The target is a MaoC-like domain-containing protein from Microvirga: MAEPLRVRQASDLGQFLHQPLGPTAWRRVGQDAITAFAALTTDPQWIHVDLARAADELSGGRTIVPGHLLLALLPSLVRETYVVTEARSSWLAALRNVRFRQAIGCDAPFRLCGRLLAVRQRGLTTFVEMQCELVLADRTVAMEVHRVDAFRS

The starting design is an 81-residue minibinder: SIFEELYKKLPEETRKLIMELFDEALKKHPKLSEEKANLVLSILIRAGAEIAKNEGVKLVGVKVDDNDDDSISVDNFFEES

The predicted pose of the binder on its target:
């Protein structure tokens, strides 16, 4: 696992535009996490929580990680690619062009591959745009999104 | 339905703001599928939760782009104080 890119200020990321970030360490989502997430969101579709039916009816024999759970994991994966060490706060400004291309099965390994697209200053806030892909072990892109984070120092 | 439990744990003023912005987005995009509407709401809930931790910034608007290729884009607008 490569160390994350570290910069003091978000504006310093401008010198790294279009360079690869990550890949992160491999991540897996187990059935306990999937079931807890489905229960919390009150959306317990059988494809996420019914192991026996998934084994019989789904082509991979695995339950499927909910797409919303993958989006919820994204902040921690992004922090494995870069860190702004002197930011006092940050928040999600946008998720653009969210696409789920292929299901990620329970316990199937995936990792984040990223690339910085732009760094924009607006007032006291710096916006960092990153293309994010969740990639499976066979190199299939399962999810992609253009993520925008805001940082204030 | 999605994130309903997480939504209920947010401060009341944050919950009201999220629903006002969500309702505005639905009015502007009446043909939005239920699946895409749930994505918009989940993105607003996460933004609201993060902004509740960050004094001096508040969520004031949302823009949604619904694309024909099954992709969706959500841009949050913020006001600094």
């Amino acid at each position: 696992m490569a160390e994350p890119l570290r910069v003091r200020q978000a504006s310093d990321l401008g010198q790294f535009l279009h360079q690869p970030l990550g890949p992160t360490a491999w991540r897996r989502v187990g059935q306990d996490a999937i079931t807890a997430f489905a229960a919390l969101t009150t959306d317990p579709q059988w494809i996420h929580v019914d192991l026996a039916r998934a084994a019989d009816e789904l082509s991979g024999g695995r339950t499927i990680v909910p797409g919303h759970l993958l989006l919820a994991l994204l902040p921690s994966l992004v922090r494995e690619t870069y860190v702004v060490t002197e930011a006092r706060s940050s928040w999600l400004a946008a998720l653009r062009n969210v696409r789920f291309r292929q299901a990620i099965g329970c316990d199937a390994p995936f990792r984040l591959c990223g690339r910085l697209l732009a760094v924009r200053q607006r007032g006291l806030t710096t916006f960092v745009e990153m293309q994010c892909e969740l990639v499976l072990a066979d190199r299939t892109v399962a999810m992609e999104v253009h993520r925008v984070d805001a940082f204030r120092s | 339905s999605i994130f309903e439990e997480l939504y209920k744990k947010l401060p009341e003023e944050t919950r009201k703001l999220i629903m006002e912005l969500f309702d505005e987005a639905l009015k502007k995009h009446p043909k939005l599928s239920e699946e895409k509407a749930n994505l918009v709401l989940s993105i607003l809930i996460r933004a609201g939760a993060e902004i509740a931790k960050n004094e001096g910034v508040k969520l004031v608007g949302v823009k949604v782009d619904d694309n024909d290729d099954d992709s969706i884009s959500v841009d949050n607008f913020f006001e600094e104080s």

The site on the target combines strand residues, mainly between Ser89 and Phe100, with helix residues such as Phe37, His68 and Leu71. It offers backbone groups for hydrogen bonding, nonpolar surface and several arginines. All structures and outcomes described here are predictions from a structural model, unverified by experiment. Each step modifies the incumbent, the best design so far.

## Step 1: Positions 51 and 67

Problem: Is changing isoleucine 51 to alanine and asparagine 67 to leucine deleterious to predicted binding?

Solution: Yes, deleterious, so the starting design stays. The substitutions lie in the binder's third helix and first strand, respectively. Neither design can be placed reliably on the target, so contacts cannot explain the difference.

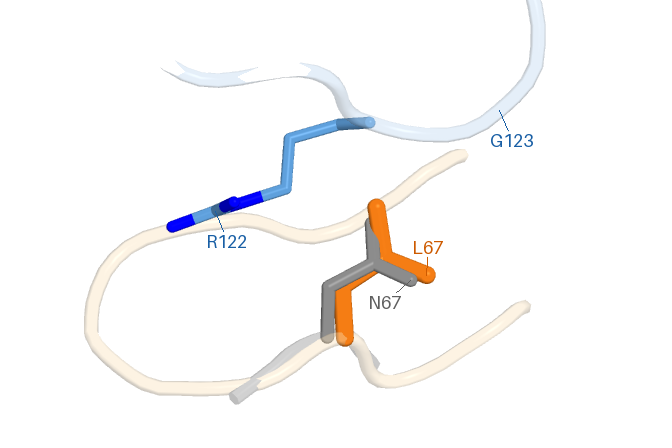
Asparagine 67 to leucine near target Arg122 and Gly123, with the old binder laid onto the new pose (old side chain gray, new orange, target residues blue). Here and below, any dashes link polar atoms that lie close in one sampled model; the description keeps to bonds found in a majority of the models.

## Step 2: Positions 75 and 78

Problem: Is modelled binding diminished by aspartate 75 to glutamate with phenylalanine 78 to tyrosine?

Solution: No; it is enhanced, and this variant becomes the incumbent. The binder now has a credible pose. On its second strand, Glu75 touches target Ala94 and forms a salt bridge with Arg96, while Tyr78 lies against target Trp91 and Phe127. Glutamate's longer reach may help, but neither substitution is tested alone.

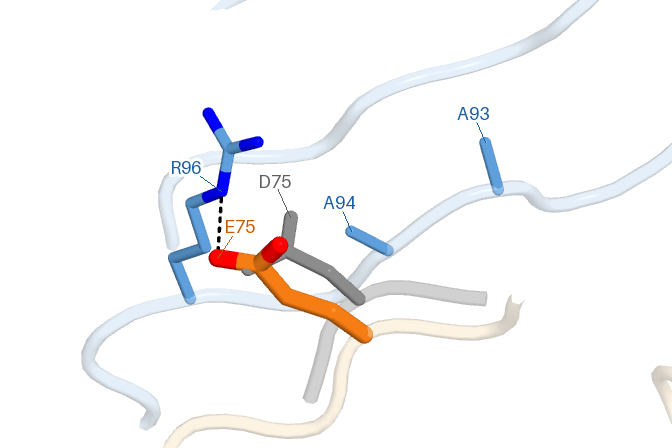
Aspartate 75 to glutamate, with target Ala93, Ala94 and Arg96.

## Step 3: Positions 3 and 72

Problem: How do phenylalanine 3 to leucine and isoleucine 72 to proline change predicted affinity?

Solution: They probably lower it greatly, and both are discarded. In the incumbent, Phe3 of the first helix touches target Leu40, and Ile72 of the second strand pairs its backbone with target Asn97 and Val98. The variant has no dependable pose. Proline lacks an amide hydrogen and could break that pairing.

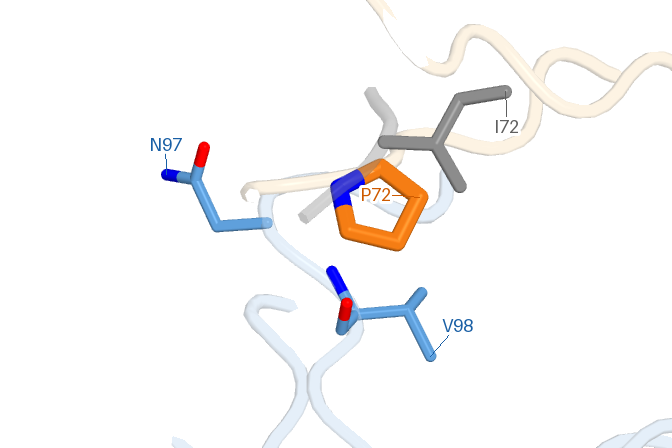
Isoleucine 72 to proline, with target Asn97 and Val98.

## Step 4: Positions 67 and 71

Problem: Is changing asparagine 67 to threonine and serine 71 to threonine deleterious to computed binding?

Solution: Yes, and the incumbent stands. Binder Asn67 only grazes target Asn97, whereas Ser71, on the second strand, hydrogen-bonds to it and touches target Arg99. The variant's placement is uncertain, leaving the cause unclear.

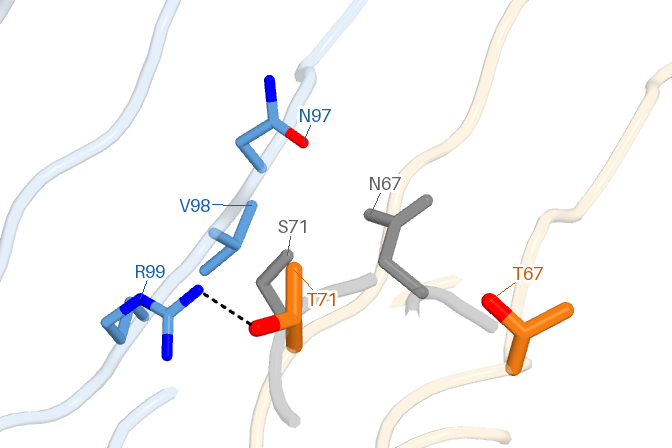
Serine 71 to threonine and asparagine 67 to threonine, with target Asn97, Val98 and Arg99.

## Step 5: Positions 39 and 75

Problem: Is predicted binding diminished by leucine 39 to proline with glutamate 75 to lysine?

Solution: Yes, sharply; no reliable pose remains, and neither is kept. Binder Leu39 rests against target His68, Leu71 and Phe100, and proline may distort the third helix that carries it. Lysine also puts a positive charge where glutamate pairs with target Arg96. Either could be responsible.

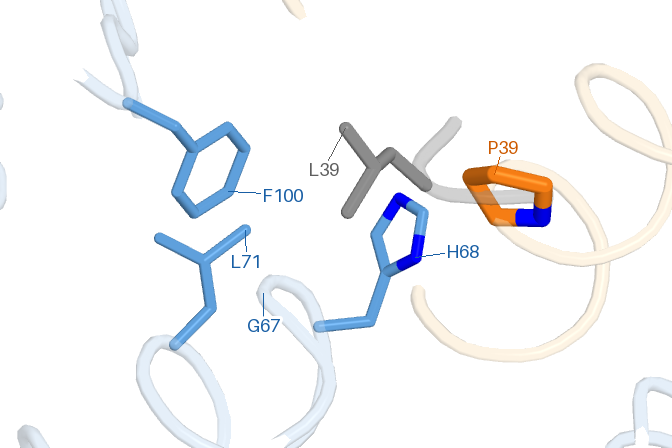
Leucine 39 to proline, with target Gly67, His68, Leu71 and Phe100.

## Step 6: Positions 3 and 74

Problem: How do phenylalanine 3 to serine and valine 74 to alanine change expected affinity?

Solution: They probably lower it a great deal, so the incumbent remains. Its Phe3 contacts target Leu40, and its Val74 pairs backbones with target Leu95, but the variant cannot be placed with confidence. Serine gives up nonpolar bulk, and alanine favors strands less than valine does; both may matter.

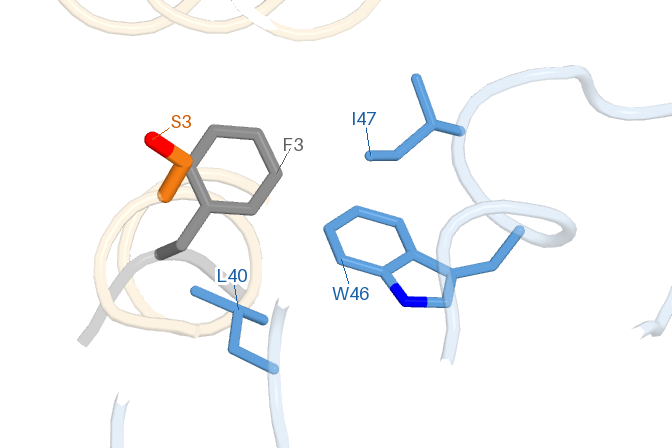
Phenylalanine 3 to serine, with the variant laid onto the earlier design's pose near target Leu40, Trp46 and Ile47.

## Step 7: Positions 46 and 51

Problem: Is changing arginine 46 to leucine and isoleucine 51 to valine deleterious to modelled binding?

Solution: No; it is advantageous, and both third-helix substitutions carry forward. Binder Arg46 hydrogen-bonds to the backbone of target Ala72, whereas Leu46 packs against that residue, perhaps suiting a nonpolar patch better. Val51 preserves the contact with target Trp91. Among other shifts, binder Tyr78 leaves target Phe127 and gains a hydrogen bond to the backbone of Leu92. The credit cannot be divided.

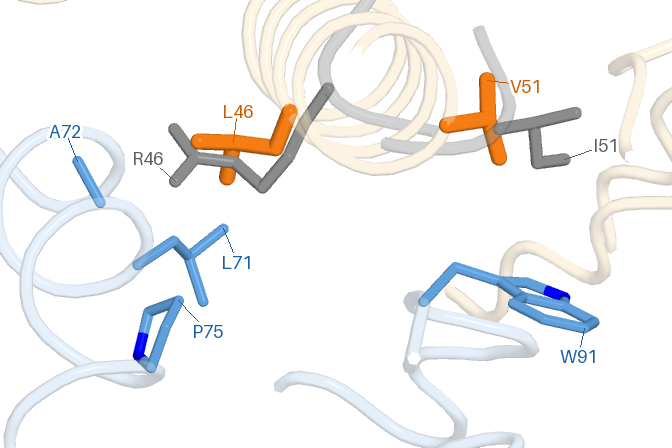
Arginine 46 to leucine and isoleucine 51 to valine, with target Leu71, Ala72, Pro75 and Trp91.

## Step 8: Position 57

Problem: Is predicted binding diminished in the valine 57 to glutamate variant?

Solution: No, it is about the same, and valine stays. Both first-strand side chains contact target Trp91, and glutamate adds a salt bridge with target Arg152. Losses elsewhere may offset this: binder Glu50 no longer packs against target Leu92, and binder Asn54 loses its hydrogen bond to target Ser89.

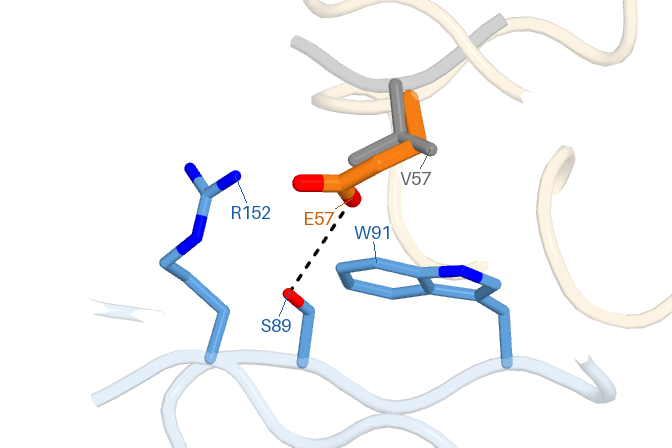
Valine 57 to glutamate, with target Ser89, Trp91 and Arg152.

## Step 9: Position 76

Problem: How does asparagine 76 to leucine change computed affinity?

Solution: It probably raises it greatly, giving a new incumbent. This second-strand position keeps its backbone pairing with target Ala93, but trades a hydrogen bond to the backbone of target Leu92 for packing against both residues. The gain belongs to this single substitution, and suggests that covering nonpolar surface here is worth more than the polar bond.

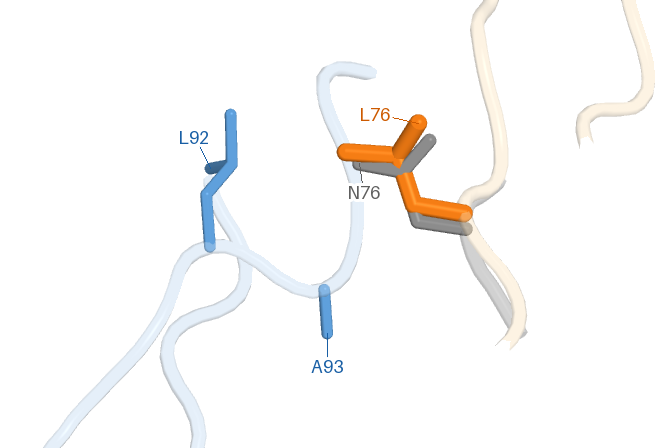
Asparagine 76 to leucine, with target Leu92 and Ala93.

## Step 10: Positions 34 and 76

Problem: Is changing glutamate 34 to lysine and leucine 76 to isoleucine deleterious to predicted binding?

Solution: Yes, severely, and both are dropped. In the binder's third helix, Glu34 has no steady partner, while Lys34 forms a salt bridge with target Asp43. Ile76, however, keeps only the backbone pairing and loses the packing against target Leu92 and Ala93. Branching nearer the backbone may give it an unsuitable shape.

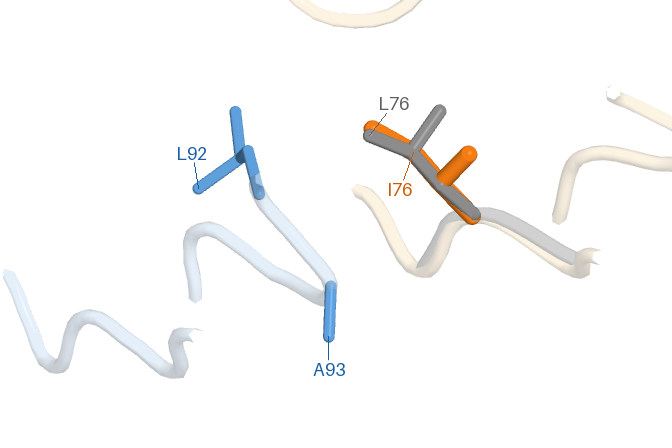
Leucine 76 to isoleucine, with target Leu92 and Ala93.

## Step 11: Positions 76 and 78

Problem: Is modelled binding diminished by leucine 76 to valine with tyrosine 78 to proline?

Solution: Yes, greatly, and the incumbent holds. Binder Val76 still touches target Ala93, and Pro78 still touches target Trp91, but both lose target Leu92, including tyrosine's hydrogen bond to its backbone. New contacts elsewhere, such as a salt bridge from binder Glu50 to target Arg147, apparently cannot compensate.

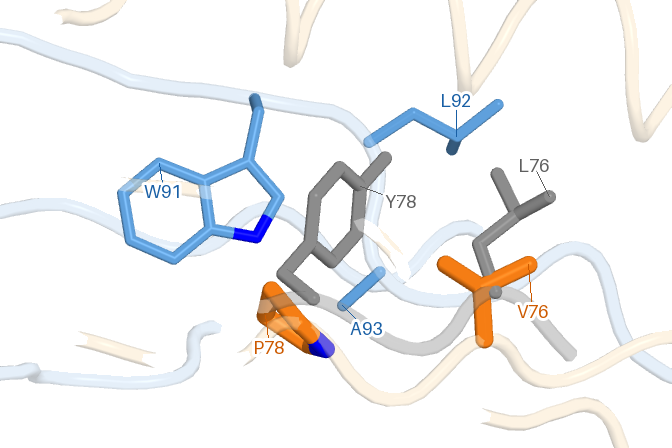
Leucine 76 to valine and tyrosine 78 to proline, with target Trp91, Leu92 and Ala93.

## Step 12: Positions 71 and 76

Problem: How do serine 71 to threonine and leucine 76 to tyrosine change expected affinity?

Solution: They probably lower it steeply, and neither is adopted. Local contacts do not explain this: both positions keep their partners, with Thr71 adding target Val98 and Arg99, and Tyr76 adding target Ala94. The extra bulk may shift the binder, since its Val51 loses target Trp91 and its Asp69 stops packing against target Arg99.

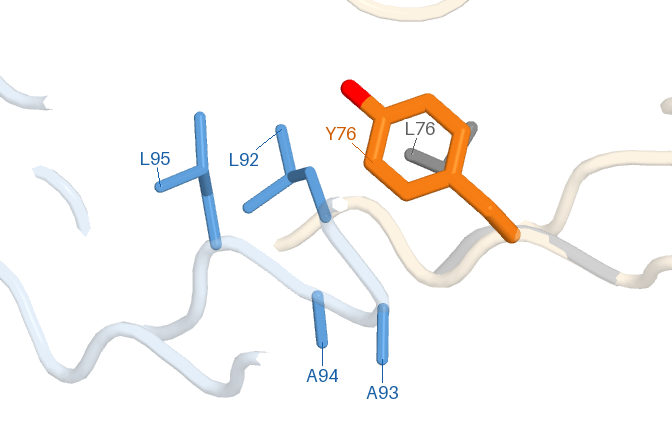
Leucine 76 to tyrosine, with target Leu92, Ala93, Ala94 and Leu95.

## Step 13: Positions 42 and 54

Problem: Is changing serine 42 to alanine and asparagine 54 to glutamine deleterious to computed binding?

Solution: No; it is advantageous, and both join the incumbent. In the third helix, Ala42 settles against target His68, which serine only brushes. In a binder loop, Gln54 keeps the hydrogen bond to the backbone of target Ser90, and the nearby Gly56 backbone gains one to target Arg152. Alanine's helix preference, its packing or the adjusted loop could each contribute.

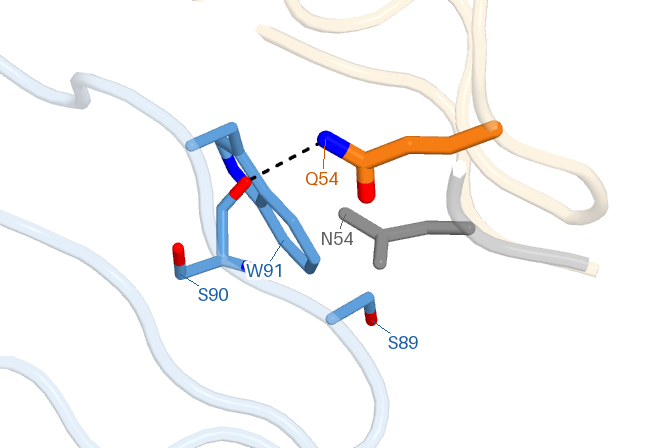
Asparagine 54 to glutamine, with target Ser89, Ser90 and Trp91.

## Step 14: Positions 51 and 76

Problem: Is predicted binding diminished by valine 51 to threonine with leucine 76 to alanine?

Solution: Yes, by a wide margin, so both are rejected. Binder Thr51 still meets target Trp91, though with a more polar side chain. Ala76 retains the backbone pairing but seems too short to cover target Leu92 and Ala93, a plausible source of the loss.

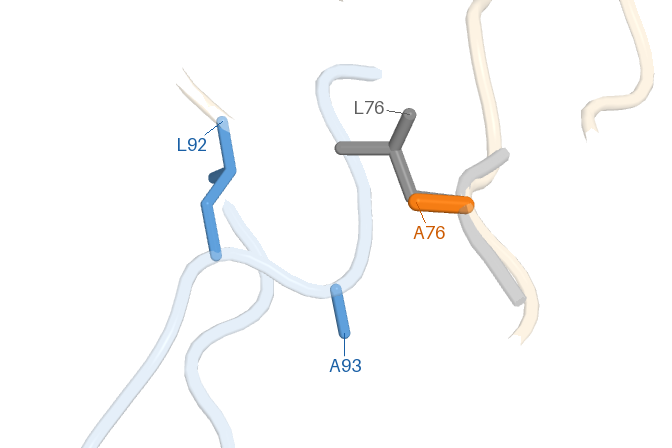
Leucine 76 to alanine, with target Leu92 and Ala93.

## Step 15: Positions 50 and 51

Problem: How do glutamate 50 to lysine and valine 51 to leucine change modelled affinity?

Solution: They probably lower it, and the incumbent stays. In the third helix, Lys50 still touches target Trp91 but exchanges glutamate's hydrogen bond to the backbone of target Leu92 for one to Ser90. Binder Leu51, though larger than valine, scarcely meets Trp91. Either change may loosen the fit.

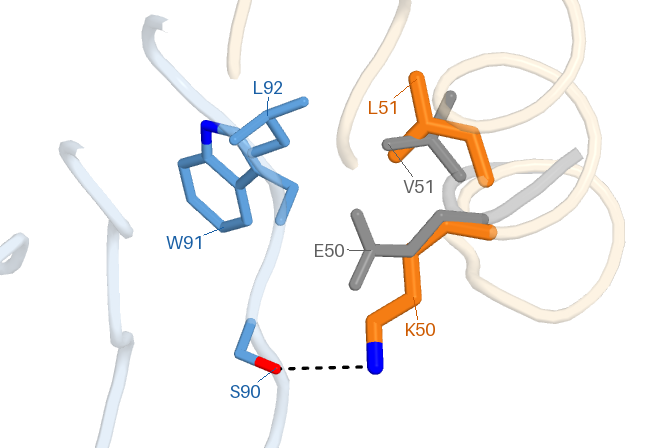
Glutamate 50 to lysine and valine 51 to leucine, with target Ser90, Trp91 and Leu92.

## Step 16: Positions 4 and 45

Problem: Is changing glutamate 4 to threonine and isoleucine 45 to leucine deleterious to predicted binding?

Solution: No, it is roughly neutral, and neither is retained. In the first helix, Glu4 skims target Ala39 and Thr41, whereas Thr4 rests on target Leu40, apparently to little effect. Neither side chain at binder position 45 makes lasting contact with the target.

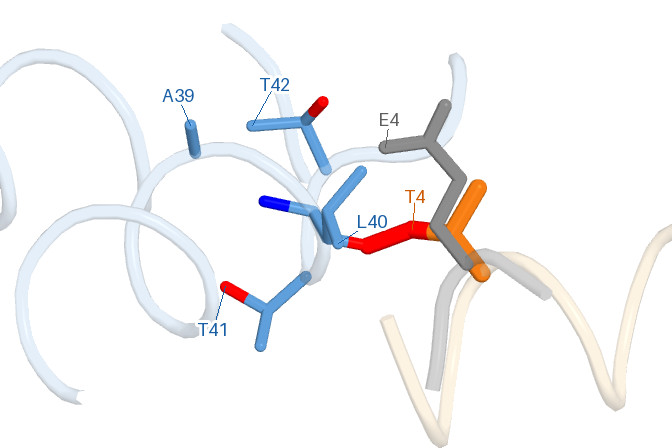
Glutamate 4 to threonine, with target Ala39, Leu40, Thr41 and Thr42.

## Step 17: Position 35

Problem: Is computed binding diminished in the glutamate 35 to aspartate variant?

Solution: No, it is essentially undiminished, but no better, so glutamate stays. Glu35, in the third helix, has no steady target contact, while Asp35 hydrogen-bonds to target Gln45. Binder Ile2 loses target Phe37, which may cancel any benefit.

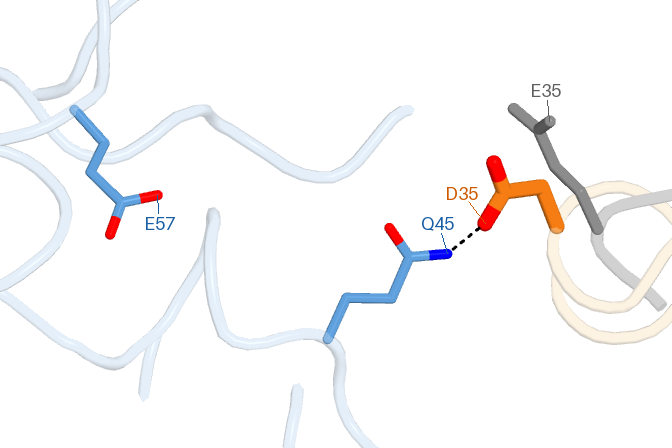
Glutamate 35 to aspartate, with target Gln45 and Glu57.

## Step 18: Positions 22 and 50

Problem: How do phenylalanine 22 to arginine and glutamate 50 to leucine change predicted affinity?

Solution: They probably lower it, and neither is kept. Binder Leu50 still contacts target Trp91 but loses the hydrogen bond to the backbone of Leu92. Position 22, in the second helix, has no steady target contact in either form, though arginine might disturb the binder's own fold.

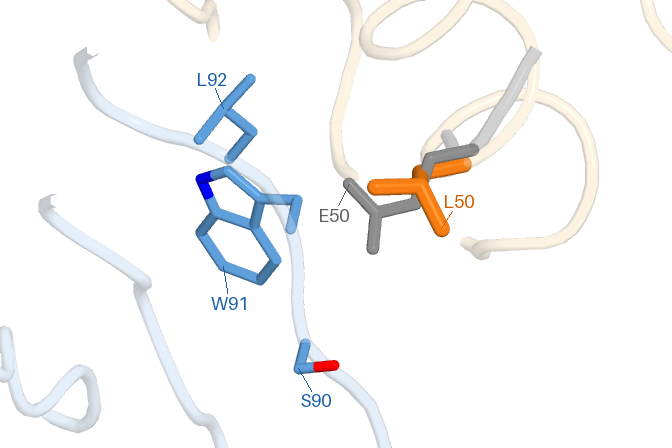
Glutamate 50 to leucine, with target Ser90, Trp91 and Leu92.

## The final design and its lessons

The best design is the incumbent from step 13: SIFEELYKKLPEETRKLIMELFDEALKKHPKLSEEKANLVLAILILAGAEVAKQEGVKLVGVKVDDNDDDSISVELFYEES

It combines the substitutions from steps 2, 7, 9 and 13, has a confidently modelled interface, and is predicted to bind far better than the start.

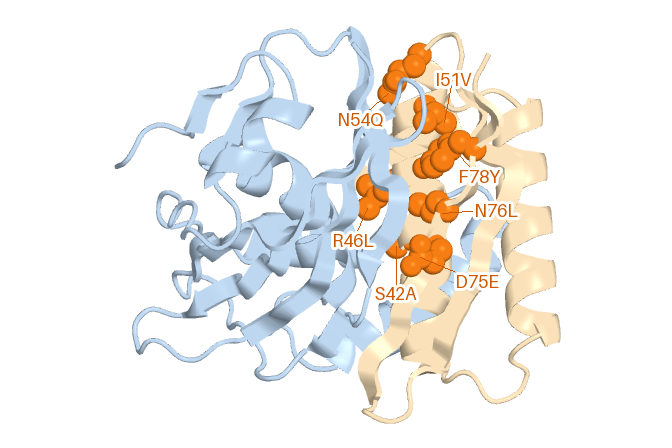
The final complex, with the target pale blue, the binder pale orange and side chains that differ from the start as orange spheres.

The predictions favor a binder strand whose backbone, at positions 72, 74 and 76, pairs with the target between Ala93 and Val98. The clearest side-chain preference is leucine at 76, covering target Leu92 and Ala93. Variants with isoleucine, valine, alanine or tyrosine there all fare far worse, although each carries a second substitution. Along the same strand, the favored design sets a small polar Ser71 against target Asn97, an acidic Glu75 against target Arg96, and an aromatic, hydrogen-bonding Tyr78 against target Trp91 and Leu92.

The predictions also favor nonpolar side chains at binder positions 3, 39, 42 and 46, facing the target's helices. Around target Trp91, they favor a compact valine at binder position 51, with Glu50 and Gln54 hydrogen-bonding to the target's backbone. These preferences rest on paired substitutions and are less certain.

The modelled results argue against proline in the contacting helix or strand, and against lysine in place of binder Glu50 or Glu75. They also suggest that an extra salt bridge or hydrogen bond is worth little when existing packing is lost along the way.